Our target is elongation factor 1-beta from Archaea: MAEVLLTLKIMPASADSDLEVISEGLKSIYSGRFNSVQKEPIGFGIVALKVGFVVTEEEGASERLEEEIKKIEGVGEVEVTASHRLI

Our starting binder is a nanobody of 118 residues: QVQLQESGGGLVQPGGSLRLSCIASGRTSIIGMIGWFRQVPGKERTFVSGITLRSDRTYYVNSVKGRFTISRDRAKNTVYLQMNSLKPEDTAVYYCAAVDFSDTKYYWGQGTQVTVSS

Numbering runs sequentially along each chain and follows no antibody scheme. The site on the target takes M11, P12, P41, I42, G43, I46 and E77 from strands, and A13, S14, A15, D16 and F44 from loops. At the outset, the binder surrounds target F44 with M33 from CDR1, F37 and F47 from the framework, and A97, V99 and Y106 from CDR3. Its CDR2 lies across target M11 and P12 and reaches toward E77 and E79.

Every structure and outcome here is computed, and none is measured. Each trial makes substitutions in the best design so far, which we call the incumbent.

## Trial 1: A substitution in each CDR

The I34E, S55K, T104F variant keeps about the same predicted affinity. Binder S55 hydrogen-bonds to target E77; the lysine keeps a bond through its backbone and rests against E77, but sits near the like charge of target K70. In CDR3, binder F104 reaches target K9 and E40, while position 34 still only grazes target F44. Gains and costs may cancel, and the starting design stays.

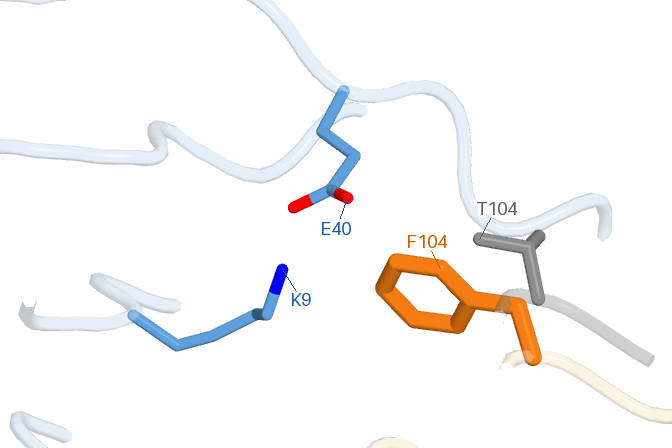
T104F beside target K9 and E40, with the old binder laid onto the new pose; old side chains are gray, new ones orange and target residues blue. Here and below, any dashes link polar atoms that lie close in one sampled model; the text counts only contacts that most of the models share.

## Trial 2: Positions 33, 35, 54 and 98

With M33Y, G35M, R54E and A98S, we get a predicted regression from the incumbent. The variant cannot be placed reliably, so we reason from the old contacts. Binder M33 lies against target F44 and I46, where added bulk at 33 and 35 may crowd the fit. R54E also reverses a charge that pairs with target E79.

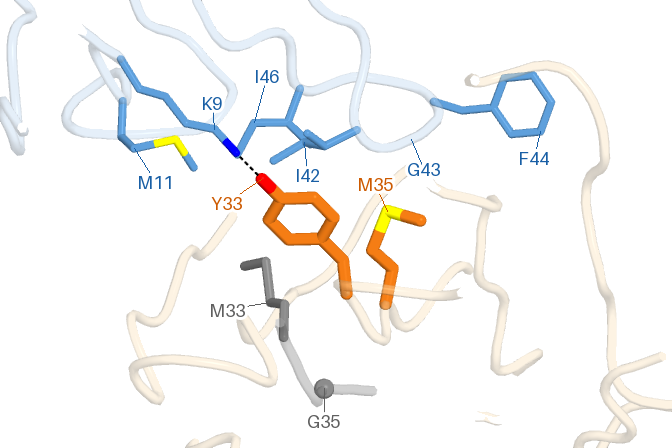
M33Y and G35M, with target residues including I42, F44 and I46.

## Trial 3: Within CDR2

Under S55N and Y59W, the modelled interface becomes much stronger. Binder W59 keeps the tyrosine's packing with target M11, P12 and I46 and adds I42, giving up the S14 contact and the hydrogen bond to the P12 backbone. Binder N55 has no lasting partner, and R54 loses its salt bridge to target E79.

The binder also shifts, bringing its F47 against target A15 and I46. The broader ring plausibly suits this hydrophobic patch, though we cannot separate the two substitutions. Both carry forward.

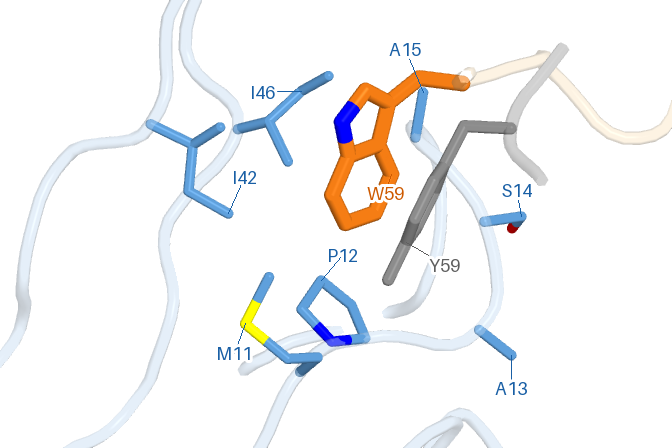
Y59W among target residues including M11, P12, I42 and I46.

## Trial 4: A pair in CDR3

For V99L with Y106I, the predicted binding outlook is strongly negative. Binder L99 adds target G43 to its F44 contact, and binder I106 still meets F44. Elsewhere, however, binder D103 loses its packing with target G43 and its hydrogen bond to the F44 backbone, and binder K65 leaves target S14. Those indirect losses may outweigh the gain, and the incumbent stays.

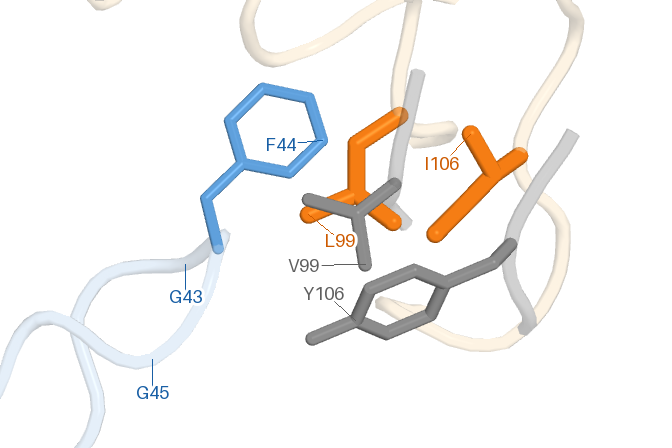
V99L and Y106I beside target G43, F44 and G45.

## Trial 5: Aromatic rings in CDR3

Taken together, A97F, D103Y and Y106S appear to disfavor binding heavily in the prediction. In the incumbent, binder A97 and Y106 touch target F44, and binder D103 hydrogen-bonds to the target backbone at F44 and G45. No dependable arrangement emerges for the variant. A ring at 97 may take space that F44 needs, while serine at 106 offers it little cover.

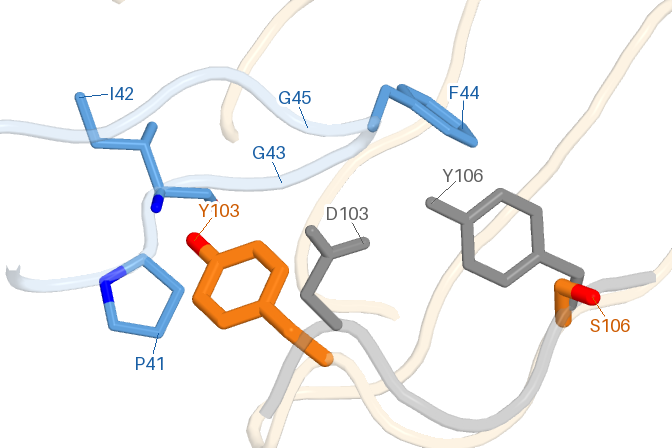
D103Y and Y106S near target P41 through G45, with the variant laid onto the incumbent's pose.

## Trial 6: CDR3 and position 54

The R54S, V99L, D103H, Y106I variant gains predicted affinity. Binder L99 and I106 make the same contacts as in trial 4, but H103 now rests on target P41 and I42, replacing the aspartate's backbone hydrogen bonds. Binder K65 gains a hydrogen bond to target S14.

Notice that only R54S and D103H separate this variant from trial 4. Position 54 has no stable contact before or after, so histidine is the likelier explanation, although it is not tested alone. All four substitutions join the incumbent.

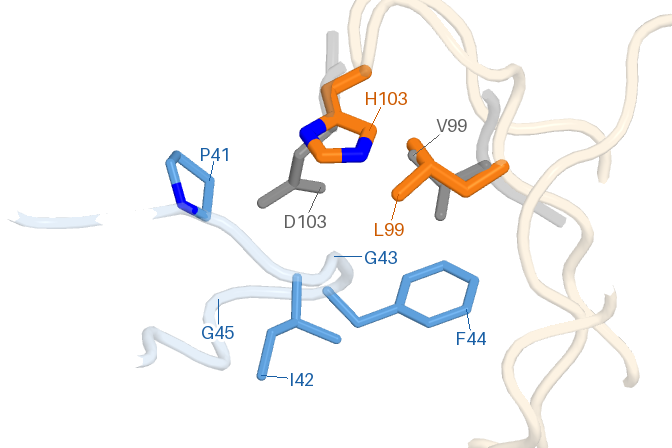
D103H and V99L along target P41 through G45.

## Trial 7: CDR1 and position 59

M33V, I34K, G35D and W59L bring a large predicted regression, and the variant's placement is uncertain. Shortening binder M33 may uncover target G43 and F44, and leucine probably cannot span the patch under binder W59. The new charges at 34 and 35 would also lie near target F44, whose ring offers neither a salt bridge.

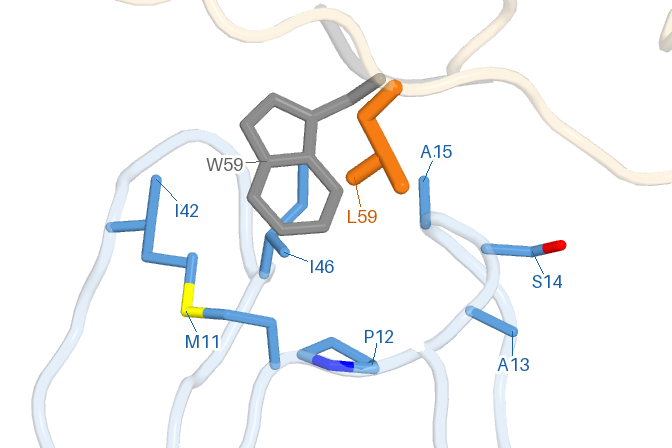
W59L near target M11, P12, I42 and I46, with the variant laid onto the incumbent's pose.

## Trial 8: Positions 34, 35 and 99

Under I34E, G35N and L99P, the interface is expected to become much weaker. We have no trustworthy new contacts to inspect. Binder L99 covers target G43 and F44, and proline would both shorten that reach and constrain the CDR3 backbone. Binder I34 and G35 only brush F44, so any harm there may come through the nanobody's own fold.

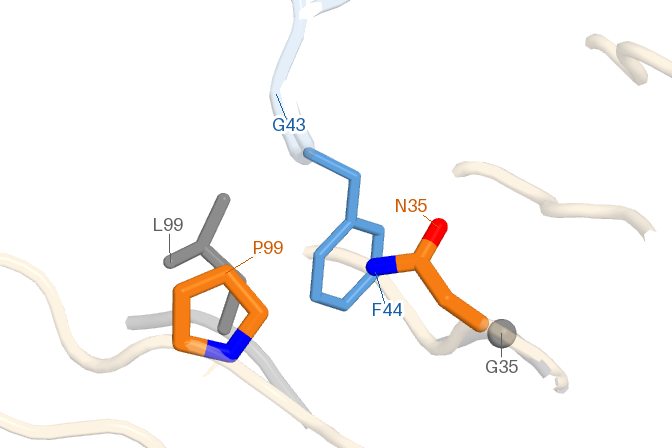
L99P and G35N by target G43 and F44, with the variant laid onto the incumbent's pose.

## Trial 9: Positions 33, 57, 59 and 98

For M33I, R57H, W59V and A98V, the computed outlook is strongly negative. Binder R57 lies against target M11 and forms a salt bridge with E77, which a shorter, mostly neutral histidine is unlikely to reproduce. Valine at 59 offers far less surface than tryptophan. With the variant's binding geometry unresolved, these remain inferences, and the other two substitutions may contribute.

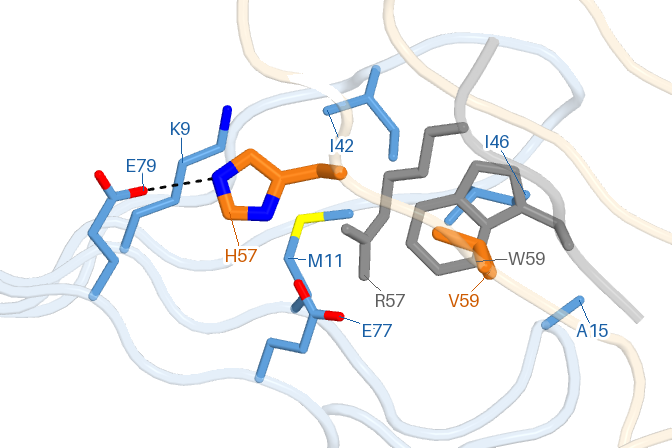
W59V and R57H, with target residues including M11, I42, I46 and E77.

## Trial 10: Branched side chains in CDR3

As a group, A98T, L99I and I106V appear to disfavor modelled binding. Binder I99 keeps target F44 but loses G43; binder V106 still touches F44, and position 98 remains marginal. Isoleucine branches closer to the backbone than leucine, so shape may matter here even at equal size. The incumbent is unchanged.

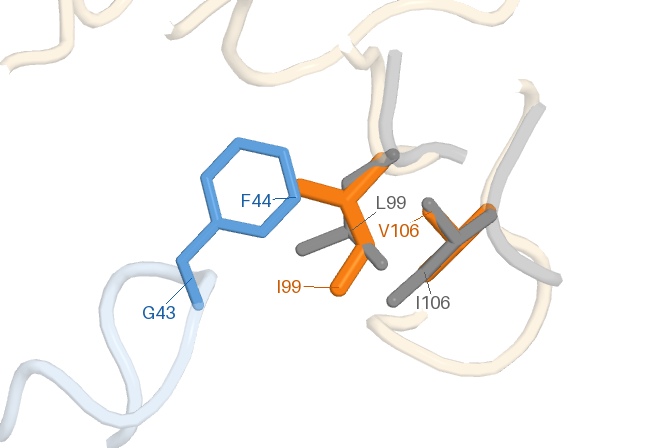
L99I and I106V beside target G43 and F44.

## Trial 11: Position 59 and CDR3

The W59Y, L99V, F101L, H103D variant loses a great deal of predicted affinity. Binder Y59 touches the same target residues as the tryptophan, and position 101 stays out of steady contact. But binder V99 loses target G43, and D103 gives up the histidine's packing against target P41 and I42. Hydrogen bonds from binder N62 to target D16 and from binder K65 to target S14 also vanish, suggesting a loosening across the site.

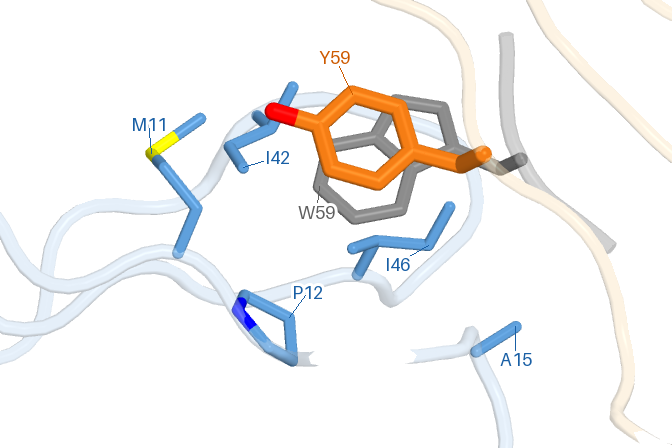
W59Y among target M11, P12, A15, I42 and I46.

## Trial 12: Positions 29, 52 and 101

With S29D, T52V and F101K, we get a predicted improvement on the incumbent. Binder positions 29 and 101 have no consistent target partner before or after, and V52, like the threonine, only skims target I42. The visible gain is indirect, as binder W59 now reaches target A15. The contacts do not really explain this result. All three substitutions carry forward.

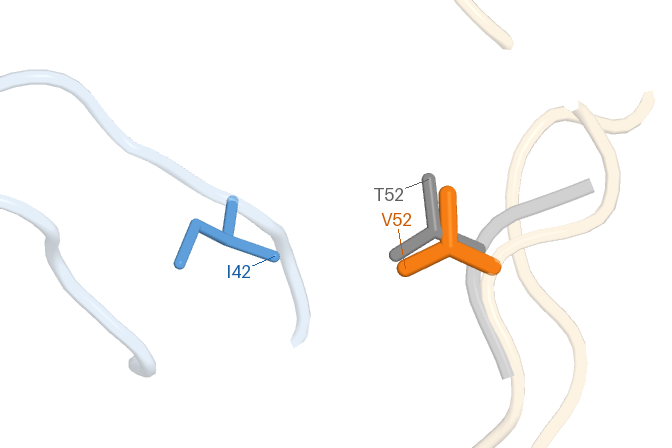
T52V beside target I42.

## Trial 13: Positions 34, 99 and 106

Under I34P, L99R and I106L, the computed interface becomes far weaker. The variant finds no convincing position on the target. Arginine would put a long, charged side chain where binder L99 meets target G43 and F44, and proline at 34 may distort the binder's backbone. We cannot separate out the milder change at 106.

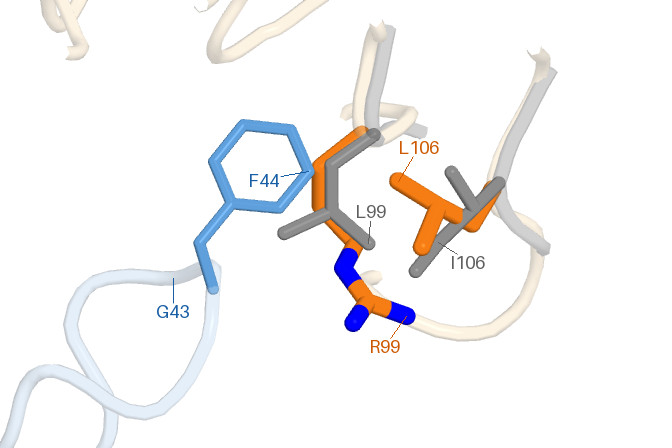
L99R and I106L by target G43 and F44, with the variant laid onto the incumbent's pose.

## Trial 14: Shorter side chains

For I34T, R57T, L99A and H103D, the predicted outlook is sharply negative. Several contacts are at stake: binder R57 with target M11 and E77, binder L99 with target G43 and F44, and binder H103 with target P41 and I42. Shorter replacements probably fall short of these partners, though the modelled complex is too uncertain to confirm it.

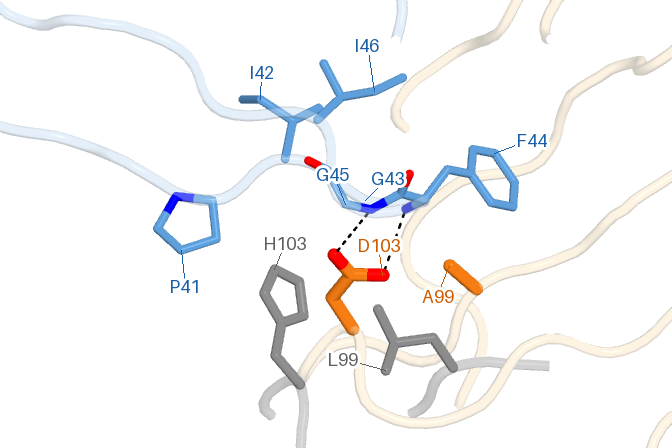
H103D and L99A along target P41 through I46.

## Trial 15: Positions 34 and 99

Taken as a pair, I34A and L99P appear to disfavor predicted binding strongly. Binder P99 still meets target F44 but loses G43, while position 34 stays peripheral. Binder I106 also comes away from target F44, W59 from target A15, and K65 loses its hydrogen bond to target S14. That spread suggests a change in how the binder sits, which either substitution could cause.

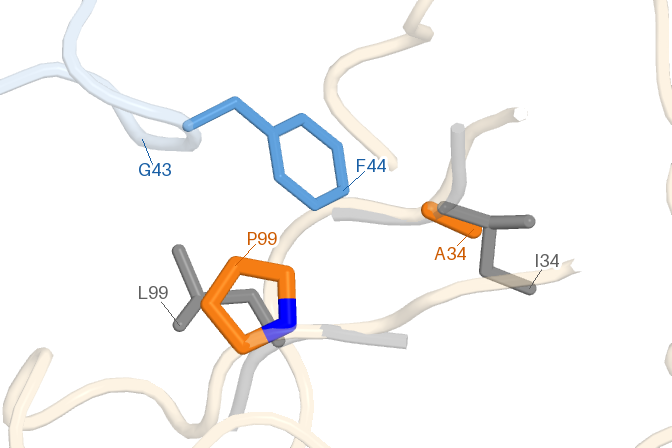
L99P and I34A beside target G43 and F44.

## Trial 16: Positions 56, 59 and 106

The D56G, W59Y, I106E variant loses much of its predicted affinity. Binder Y59 keeps target I42 and I46 but lets go of M11, P12 and A15. Binder E106 no longer holds target F44, plausibly because a carboxylate prefers water to a nonpolar ring. Position 56 has no steady contact either way, and the incumbent stands.

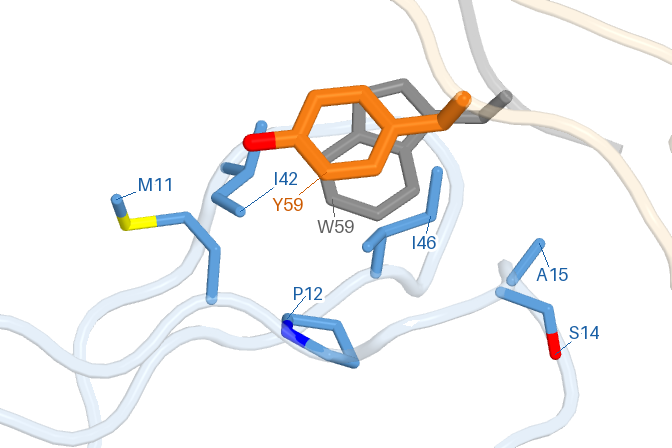
W59Y with target M11, P12, S14, A15, I42 and I46.

## What this target wants

The best design comes from trial 12. It carries S29D, T52V, R54S, S55N, Y59W, V99L, F101K, D103H and Y106I, and it is predicted to bind far better than the start, with a confidently modelled interface.

Its sequence is: QVQLQESGGGLVQPGGSLRLSCIASGRTDIIGMIGWFRQVPGKERTFVSGIVLSNDRTWYVNSVKGRFTISRDRAKNTVYLQMNSLKPEDTAVYYCAALDKSHTKIYWGQGTQVTVSS

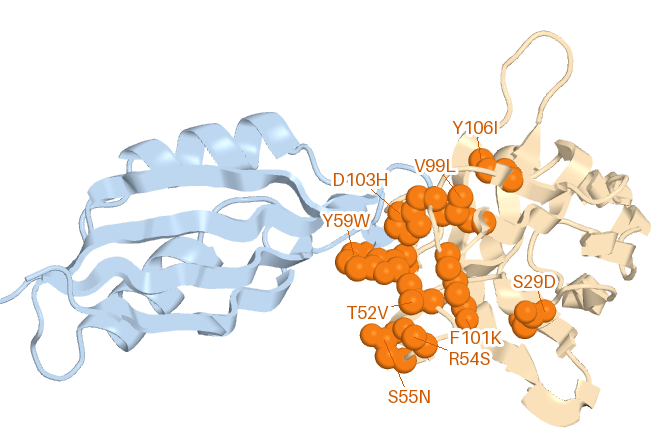
The final complex, with the target pale blue, the binder pale orange and side chains that differ from the start as orange spheres.

The predictions favor a nonpolar enclosure for target F44, built from binder M33, F37, F47, a small A97, L99 and I106. Leucine at 99 also reaches target G43, and histidine at 103 extends the cover to target P41 and I42. Context matters, since L99 and I106 are favored only once H103 and S54 accompany them.

They also favor a broad tryptophan at binder position 59, spanning target M11, P12, A15, I42 and I46. Polar contacts line the rim: the long, positive binder R57 pairs with target E77, binder N62 and K65 hydrogen-bond to the target's A13 to D16 loop, and the backbone of binder Y60 bonds to that of target A15.

Because the substitutions come in groups, the cautions are inferences. The predictions favor keeping glycine at binder position 35 and methionine at 33, and avoiding shorter side chains at 57 or 59, proline at 99, and charges at 99 or 106, beside target F44.